The target is tRNA (cytidine(34)-2'-O)-methyltransferase from Pseudomonadota.

Target sequence: MGHSIDIALFEPQIPPNTGNILRLCANTQSHLHLIQPMGFEINEKTLKRAALDYITPNCYTIYPDIDTFLAKQIHKKIWCASTKANTPYHKIRYSPGNILLFGAETHGLPVNILKNYASIRIPMAPDQRSLNLSNSVAIILYHALYQNDFFNLR

Starting nanobody (VHH), numbered sequentially along the chain: QVQLQESGGGLVQAGGSLRLSCAASGSTSSIFVTGWYRQAPGKEREFVAGILSDGDTFYADSVKGRFTISRDNDTVYLQMNSLKPEDTAVYYCAAGPRFIRRRAGLWNYWGQGTQVTVSS

Modelled complex:
């Protein structure tokens, strides 16, 4: 559990994005942190309906709010993904146990989170719309995995 | 508005136990999280254990299985078992309200610290 890179989603609103990210995390042995409120439910029934029933409950953790998540992860390094960040994601050295925190599709991350945690962005052409959440996660996660020689992945 | 007072520190031999107490007073209903930090001389302050207002607990890896945090009303305890010389530090109680509601960090209130010395 502490041997890879974790992903955290703040108040995710779009079920297909979260489903794609859950599959991605299972395939990369990355733990997924889901921070409520969400626009949908995650349980055994909804996972089975989405053909994600191979995903075990120990692959993800659901938190009632961001405060609970931050408190429980107080000893972990958290990188916030934001289009407002000054630092490109590829300029960072990612270490085992780091958490990549992504904002909600509809409203992003709260300002006080962005002010108090280190943040990173994906370089994009100017004046373009944000990337889909699942694409953003995959881009940054696989760069972090590459930096760590993909841990035990083949 | 919230005052924290630690007690229970002292000298103990390796393998021994100590129980630290953190008594909170003042506007204690606003507290969401209470925790323990420690700082050895010349080192940075490091997280040890925390407890949420609903009783949920969490620990640093270095103390899991040896330390237990608990709460009784406005007093938070840290039971420290199987103590090692590397546990020697000043232990600080810290507390704070929900982070998202305030602009300050997670920990708004700190105690003065209590010394724990583990001899080999």
């Amino acid at each position: 559990m502490g041997h890879s890179i974790d992903i955290a989603l703040f108040e995710p609103q779009i079920p297909p994005n979260t489903g794609n990210i859950l599959r991605l995390c299972a395939n990369t042995q990355s733990h997924l942190h889901l921070i409520q409120p969400m626009g949908f439910e995650i349980n055994e029934k909804t996972l089975k309906r989405a053909a994600l029933d191979y995903i075990t409950p120990n692959c993800y953790t659901i938190y009632p709010d961001i405060d609970t998540f931050l408190a429980k992860q107080i000893h972990k390094k958290i990188w916030c993904a934001s289009t407002k960040a000054n630092t490109p994601y590829h300029k960072i050295r990612y270490s085992p146990g780091n958490i990549l925190l992504f904002g909600a599709e509809t409203h992003g991350l709260p300002v006080n989170i962005l002010k108090n945690y280190a943040s990173i962005r994906i370089p994009m052409a100017p004046d373009q719309r944000s990337l889909n959440l699942s694409n953003s996660v995959a881009i940054i996660l696989y760069h972090a995995l590459y930096q760590n020689d993909f841990f035990n992945l083949r | 508005q919230v005052q924290l007072q630690e007690s229970g520190g002292g000298l103990v031999q390796a393998g021994g136990s100590l129980r630290l107490s953190c008594a909170a007073s003042g506007s204690t209903s606003s507290i969401f999280v209470t925790g323990w930090y420690r700082q050895a001389p010349g080192k940075e302050r490091e997280f040890v254990a925390g407890i949420l207002s609903d009783g949920d607990t969490f620990y640093a890896d270095s103390v899991k299985g040896r330390f237990t945090i608990s709460r009784d009303n406005d007093t938070v305890y840290l039971q420290m078992n199987s103590l090692k010389p590397e546990d020697t530090a000043v232990y600080y109680c810290a507390a704070g309200p929900r982070f998202i509601r305030r602009r300050a960090g997670l920990w708004n209130y700190w105690g003065q610290g209590t010394q724990v010395t583990v001899s080999s």

All structures and outcomes here are computed predictions of the interface, and none has been checked by experiment.

## Trial 1: Position 32

Q: What does Phe32Glu in CDR1 do to the starting design?

A: It causes a large predicted loss, so the starting design remains the current lead. Phe32 rests against target Asp67, whereas the variant cannot be placed reliably. Setting a carboxylate beside that aspartate probably trades packing for repulsion.

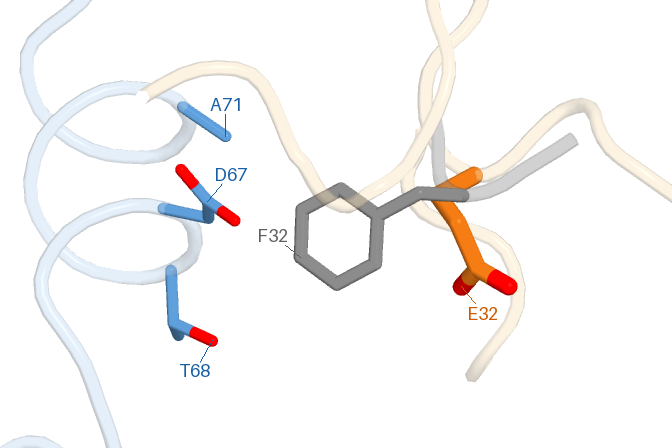
Phe32Glu, with the old side chain gray, the new one orange, and target Asp67, Thr68 and Ala71 blue. Only one of the repeated predictions is pictured each time, with dashes for its possible hydrogen bonds; the text counts only contacts that most of the models share.

## Trial 2: Position 96

Q: How does Gly96Ala in CDR3 fare?

A: It outperforms in silico and becomes the current lead. Neither residue touches the target steadily, so the methyl group may act indirectly by restricting the loop. Binder Phe32 and Val33 gain packing against target Ala71, while binder Phe47 leaves target Ile74 and binder Ile100 loses its backbone hydrogen bond to target Asn112.

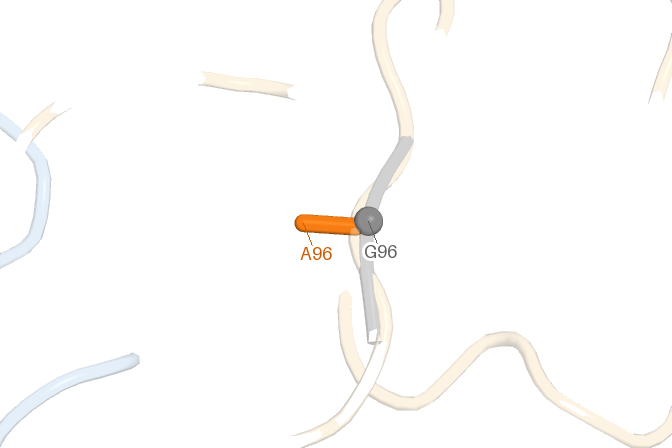
Gly96Ala, with the old binder laid onto the new pose and no target residue near enough to draw.

## Trial 3: Position 103

Q: Does Arg103Lys in CDR3 make a difference?

A: The prediction is essentially unchanged, and Arg103 stays. Both positively charged residues only graze target Asn116, which suggests little is at stake here in this pose.

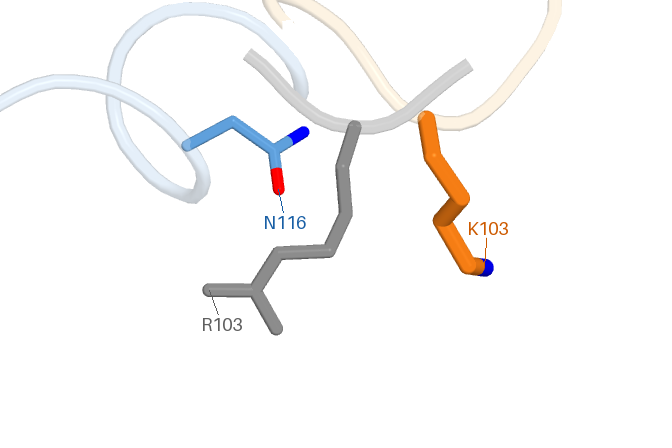
Arg103Lys near target Asn116, with the old binder laid onto the new pose.

## Trial 4: Position 102

Q: What follows from Arg102Gln in CDR3?

A: This substitution is predicted to improve binding and is carried forward. Arginine only brushes target Leu70, Ala71, Ile74 and Asn116, while glutamine makes a backbone hydrogen bond to Asn116. A shorter, neutral residue may sit more easily beside this partly hydrophobic patch. Nearby, binder Ile100 gains packing against target Asp67 and Pro110, and binder Phe99 trades target Asn112 and Ile113 for Ala71.

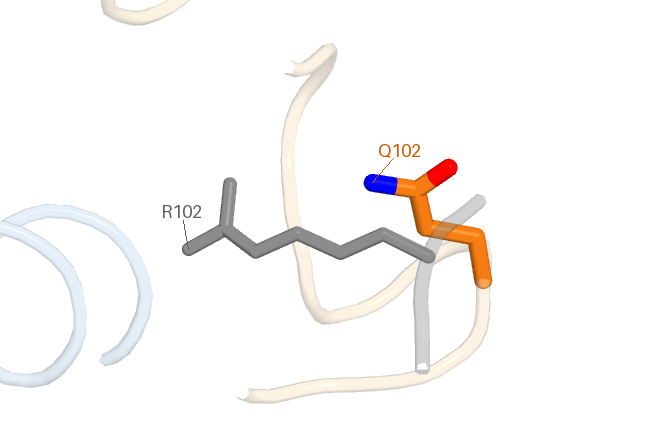
Arg102Gln, with the old binder laid onto the new pose and no target residue within drawing range.

## Trial 5: Positions 58 and 105

Q: What happens with Phe58Gln/Gly105Ile, in CDR2 and CDR3?

A: The pair comes out far behind in the prediction and is dropped. In the current lead, Phe58 lies against target Ala71 and Lys72, and Gly105 skims target Ile74 and Tyr117. The variant has no dependable pose. Losing the aromatic ring, crowding the loop, or both could be responsible.

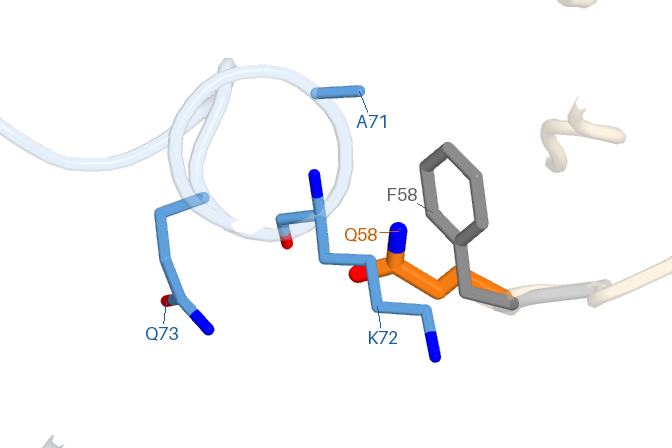
Phe58Gln near target Ala71, Lys72 and Gln73, with the variant laid onto the earlier pose.

## Trial 6: Position 32

Q: How does Phe32Leu in CDR1 compare with the current lead?

A: It underperforms heavily in silico, so Phe32 stays. The ring covers target Asp67 and Thr68, whereas leucine meets Ala71 in a shifted pose, and binder Arg98 loses its salt bridge to target Asp65. Since glutamate also fares poorly, this site seems to favor the flat ring, with hydrophobicity alone being insufficient.

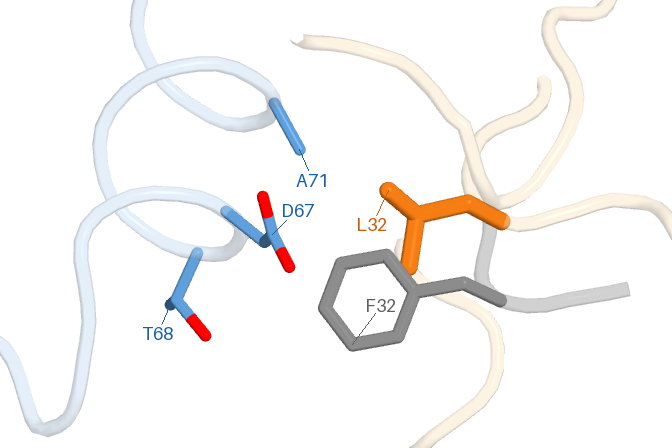
Phe32Leu beside target Asp67, Thr68 and Ala71.

## Trial 7: Positions 99 and 101

Q: What is the effect of Phe99Val/Arg101Lys in CDR3?

A: It is predicted to impair binding and is not kept. Valine retains phenylalanine's contacts with target Asp67 and Leu70, but exchanges Ala71 and Ile74 for Asn112 and Ile113. Lys101 lacks arginine's faint touch on target Asn112, and binder Gln102 loses its hydrogen bond to target Asn116. These losses may explain the result, though neither substitution can be singled out.

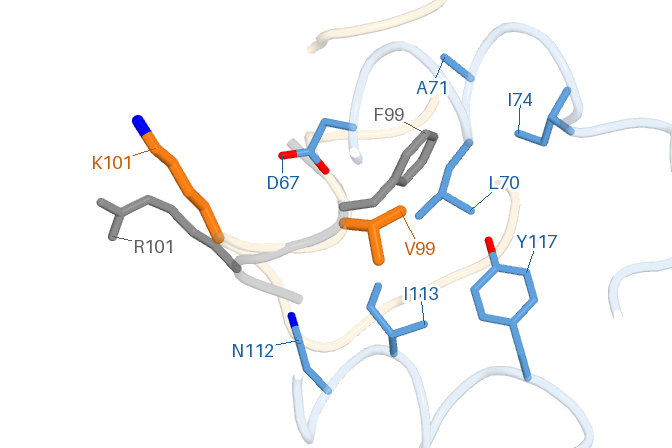
Phe99Val/Arg101Lys among target Asp67, Leu70, Ala71, Ile74, Asn112, Ile113 and Tyr117.

## Trial 8: Positions 101 and 106

Q: What happens with Arg101Asn/Leu106Gly in CDR3?

A: The pair brings a large predicted gain and joins the current lead. Where Arg101 only grazes target Asn112, Asn101 packs against target Asn116 and hydrogen-bonds to it, a natural pairing for a short amide. Leu106 has no stable contact, and Gly106 just brushes target Ile74.

The pose also shifts: binder Leu52 gains target Ala71 and Lys72, while binder Arg98 loses its salt bridge to target Asp65. Glycine may give the loop room to settle, but this trial cannot divide the credit.

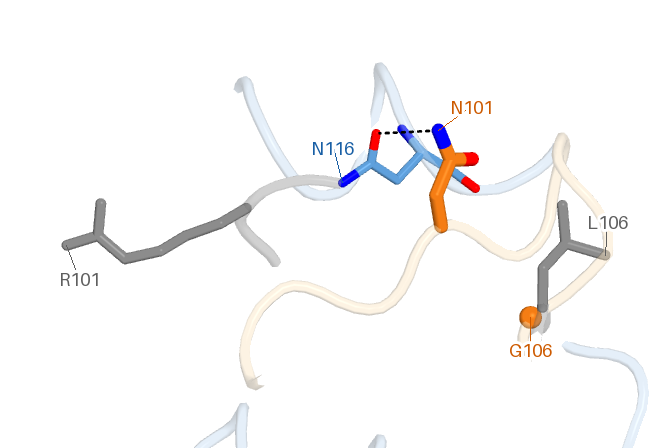
Arg101Asn/Leu106Gly and target Asn116, with the old binder laid onto the new pose.

## Trial 9: Positions 101 and 102

Q: How does Asn101Arg/Gln102Pro in CDR3 fare?

A: It falls far behind in the prediction and is discarded. Arg101 scarcely reaches target Asn116, losing asparagine's hydrogen bond. Gln102 bonds to the backbone of target Lys76, Ile78 and Asn116, whereas proline merely rests against Asn116 and Tyr117. Proline has neither a backbone NH nor a polar side chain, which plausibly contributes, although both substitutions remove bonds.

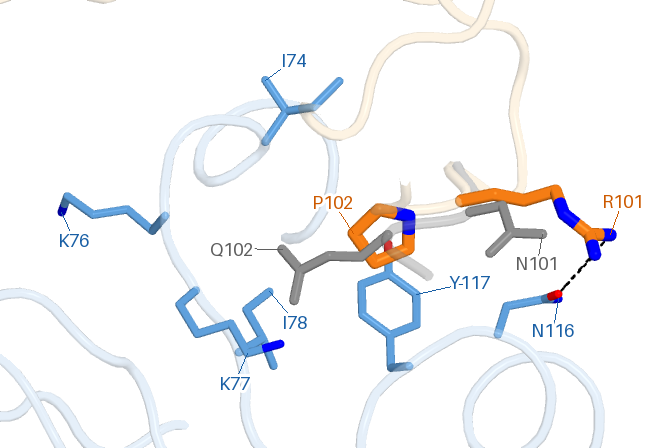
Asn101Arg/Gln102Pro with target Ile74, Lys76, Lys77, Ile78, Asn116 and Tyr117.

## Trial 10: Position 52

Q: What does Leu52Phe in CDR2 do?

A: The result is a large predicted loss, and Leu52 stays. Leucine fits against target Thr68, Ala71 and Lys72, while phenylalanine gives up Thr68. Binder Phe32, Val33 and Phe58 also lose their respective packing with target Asp67, Ala71 and Lys72, suggesting that the larger ring displaces its neighbors.

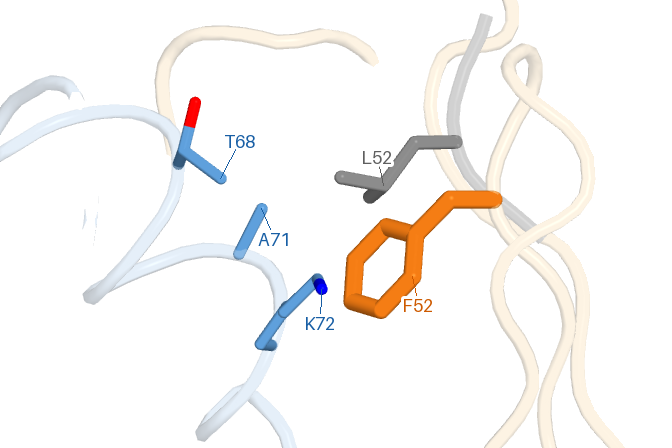
Leu52Phe against target Thr68, Ala71 and Lys72.

## Trial 11: Position 103

Q: What comes of Arg103His in CDR3?

A: It comes out about level in the prediction and is not adopted. Arg103 now hydrogen-bonds to the backbone of target Leu114, Lys115 and Tyr117, and of these histidine keeps only Lys115. Both pair backbone to backbone with target Asn116 and pack against Asn116 and Tyr117, which may be enough to preserve the fit.

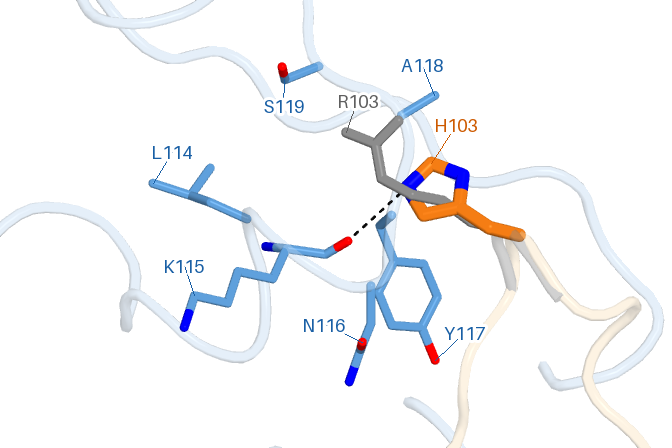
Arg103His alongside target Leu114 through Ser119.

## Trial 12: Position 98

Q: How does Arg98Lys in CDR3 compare?

A: It roughly ties in silico, leaving the current lead in place. Lysine keeps arginine's packing against target Asp67 but loses the salt bridge, so that bridge appears dispensable, at least while a positive residue remains.

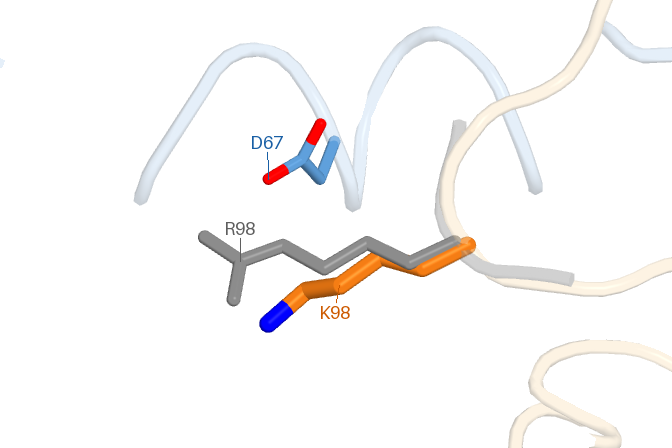
Arg98Lys next to target Asp67.

## Trial 13: Position 101

Q: What is the effect of Asn101His in CDR3?

A: It is predicted to impair binding severely, so Asn101 stays. Histidine loses the hydrogen bond and packing with target Asn116 and only skims Asn112. The pose shifts, pulling binder Leu52 off target Ala71 and Lys72. This single substitution supports a specific role for the compact amide, which the larger histidine, arginine and lysine do not appear to fill.

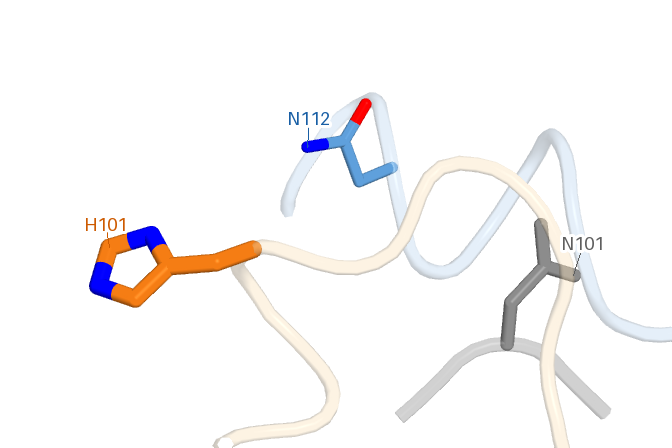
Asn101His near target Asn112, with the old binder laid onto the new pose.

## Trial 14: Positions 98 and 103

Q: What follows from Arg98Phe/Arg103Ile in CDR3?

A: The variant underperforms in silico and is set aside. Phe98 still lies against target Asp67 but cannot form a salt bridge. Ile103 keeps the packing and the backbone pairing with target Asn116, yet loses arginine's bonds to target Leu114, Lys115 and Tyr117. Since Lys98 and His103 are each tolerated, the cost may come from removing polarity at either site or both.

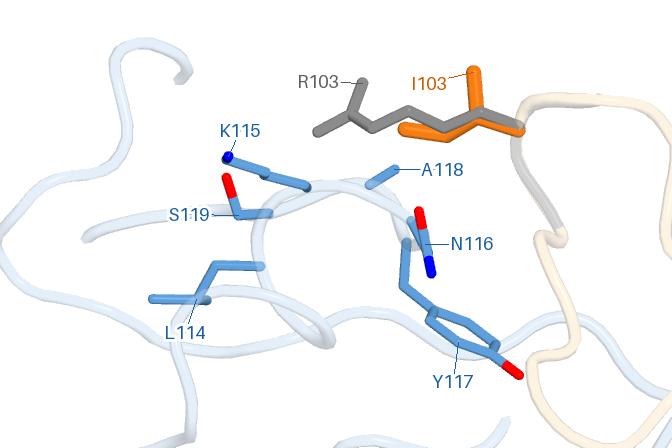
Arg103Ile alongside target Leu114 through Ser119.

## Trial 15: Position 106

Q: What does Gly106Asp in CDR3 do?

A: It comes out far behind in the prediction, and Gly106 stays. Glycine lightly touches target Ile74, while aspartate finds no lasting partner. The pose shifts, with binder Leu52 leaving target Ala71 and Lys72, and binder Phe58 leaving target His75. Some contacts seen with Leu106 return, suggesting that the favored pose depends on glycine's small size or flexibility.

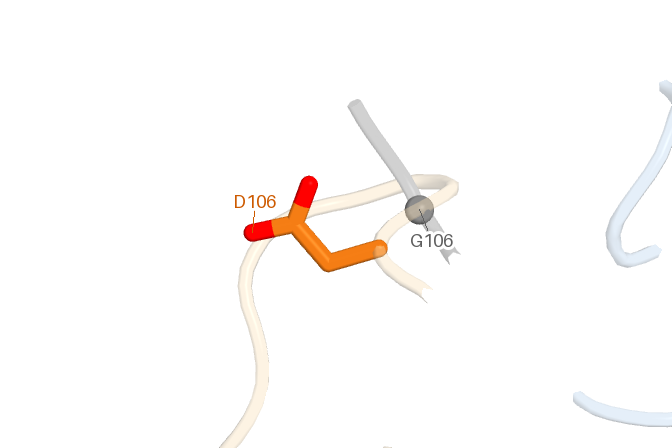
Gly106Asp, with no target residue close enough to draw.

## What the predictions favor

The best design comes from trial 8 and carries Gly96Ala/Arg101Asn/Arg102Gln/Leu106Gly. It far outperforms the starting design in silico, with a confidently modelled interface.

Final sequence: QVQLQESGGGLVQAGGSLRLSCAASGSTSSIFVTGWYRQAPGKEREFVAGILSDGDTFYADSVKGRFTISRDNDTVYLQMNSLKPEDTAVYYCAAAPRFINQRAGGWNYWGQGTQVTVSS

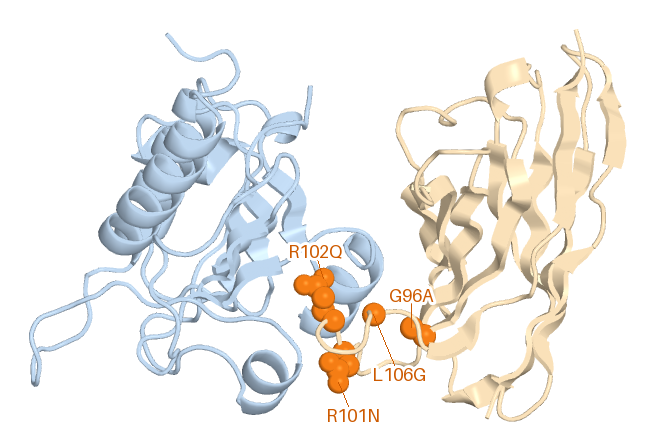
The final complex, with the target pale blue, the binder pale orange and side chains that differ from the start as orange spheres.

Along target Asp67 to His75, the predictions favor closely fitted hydrophobic binder residues: aromatic Phe32, medium-sized Leu52 and probably aromatic Phe58. Binder Val33, Phe47, Ile100 and Trp107 add packing, and binder Asp56 forms a salt bridge with target Lys72, though these positions are untested.

Around target Asn116 and the backbone of target Lys76 and Ile78, they favor hydrogen bonding from CDR3, with amides at binder positions 101 and 102 and arginine or histidine at 103. Elsewhere in that loop, arginine or lysine suits 98, alanine suits 96 and glycine suits 106, the last two apparently by shaping the loop.

In the binder, the predictions argue against glutamate or leucine at 32, phenylalanine at 52, histidine at 101 and aspartate at 106. They also disfavor Phe58Gln/Gly105Ile, Phe99Val/Arg101Lys, Asn101Arg/Gln102Pro and Arg98Phe/Arg103Ile, each judged only as a pair.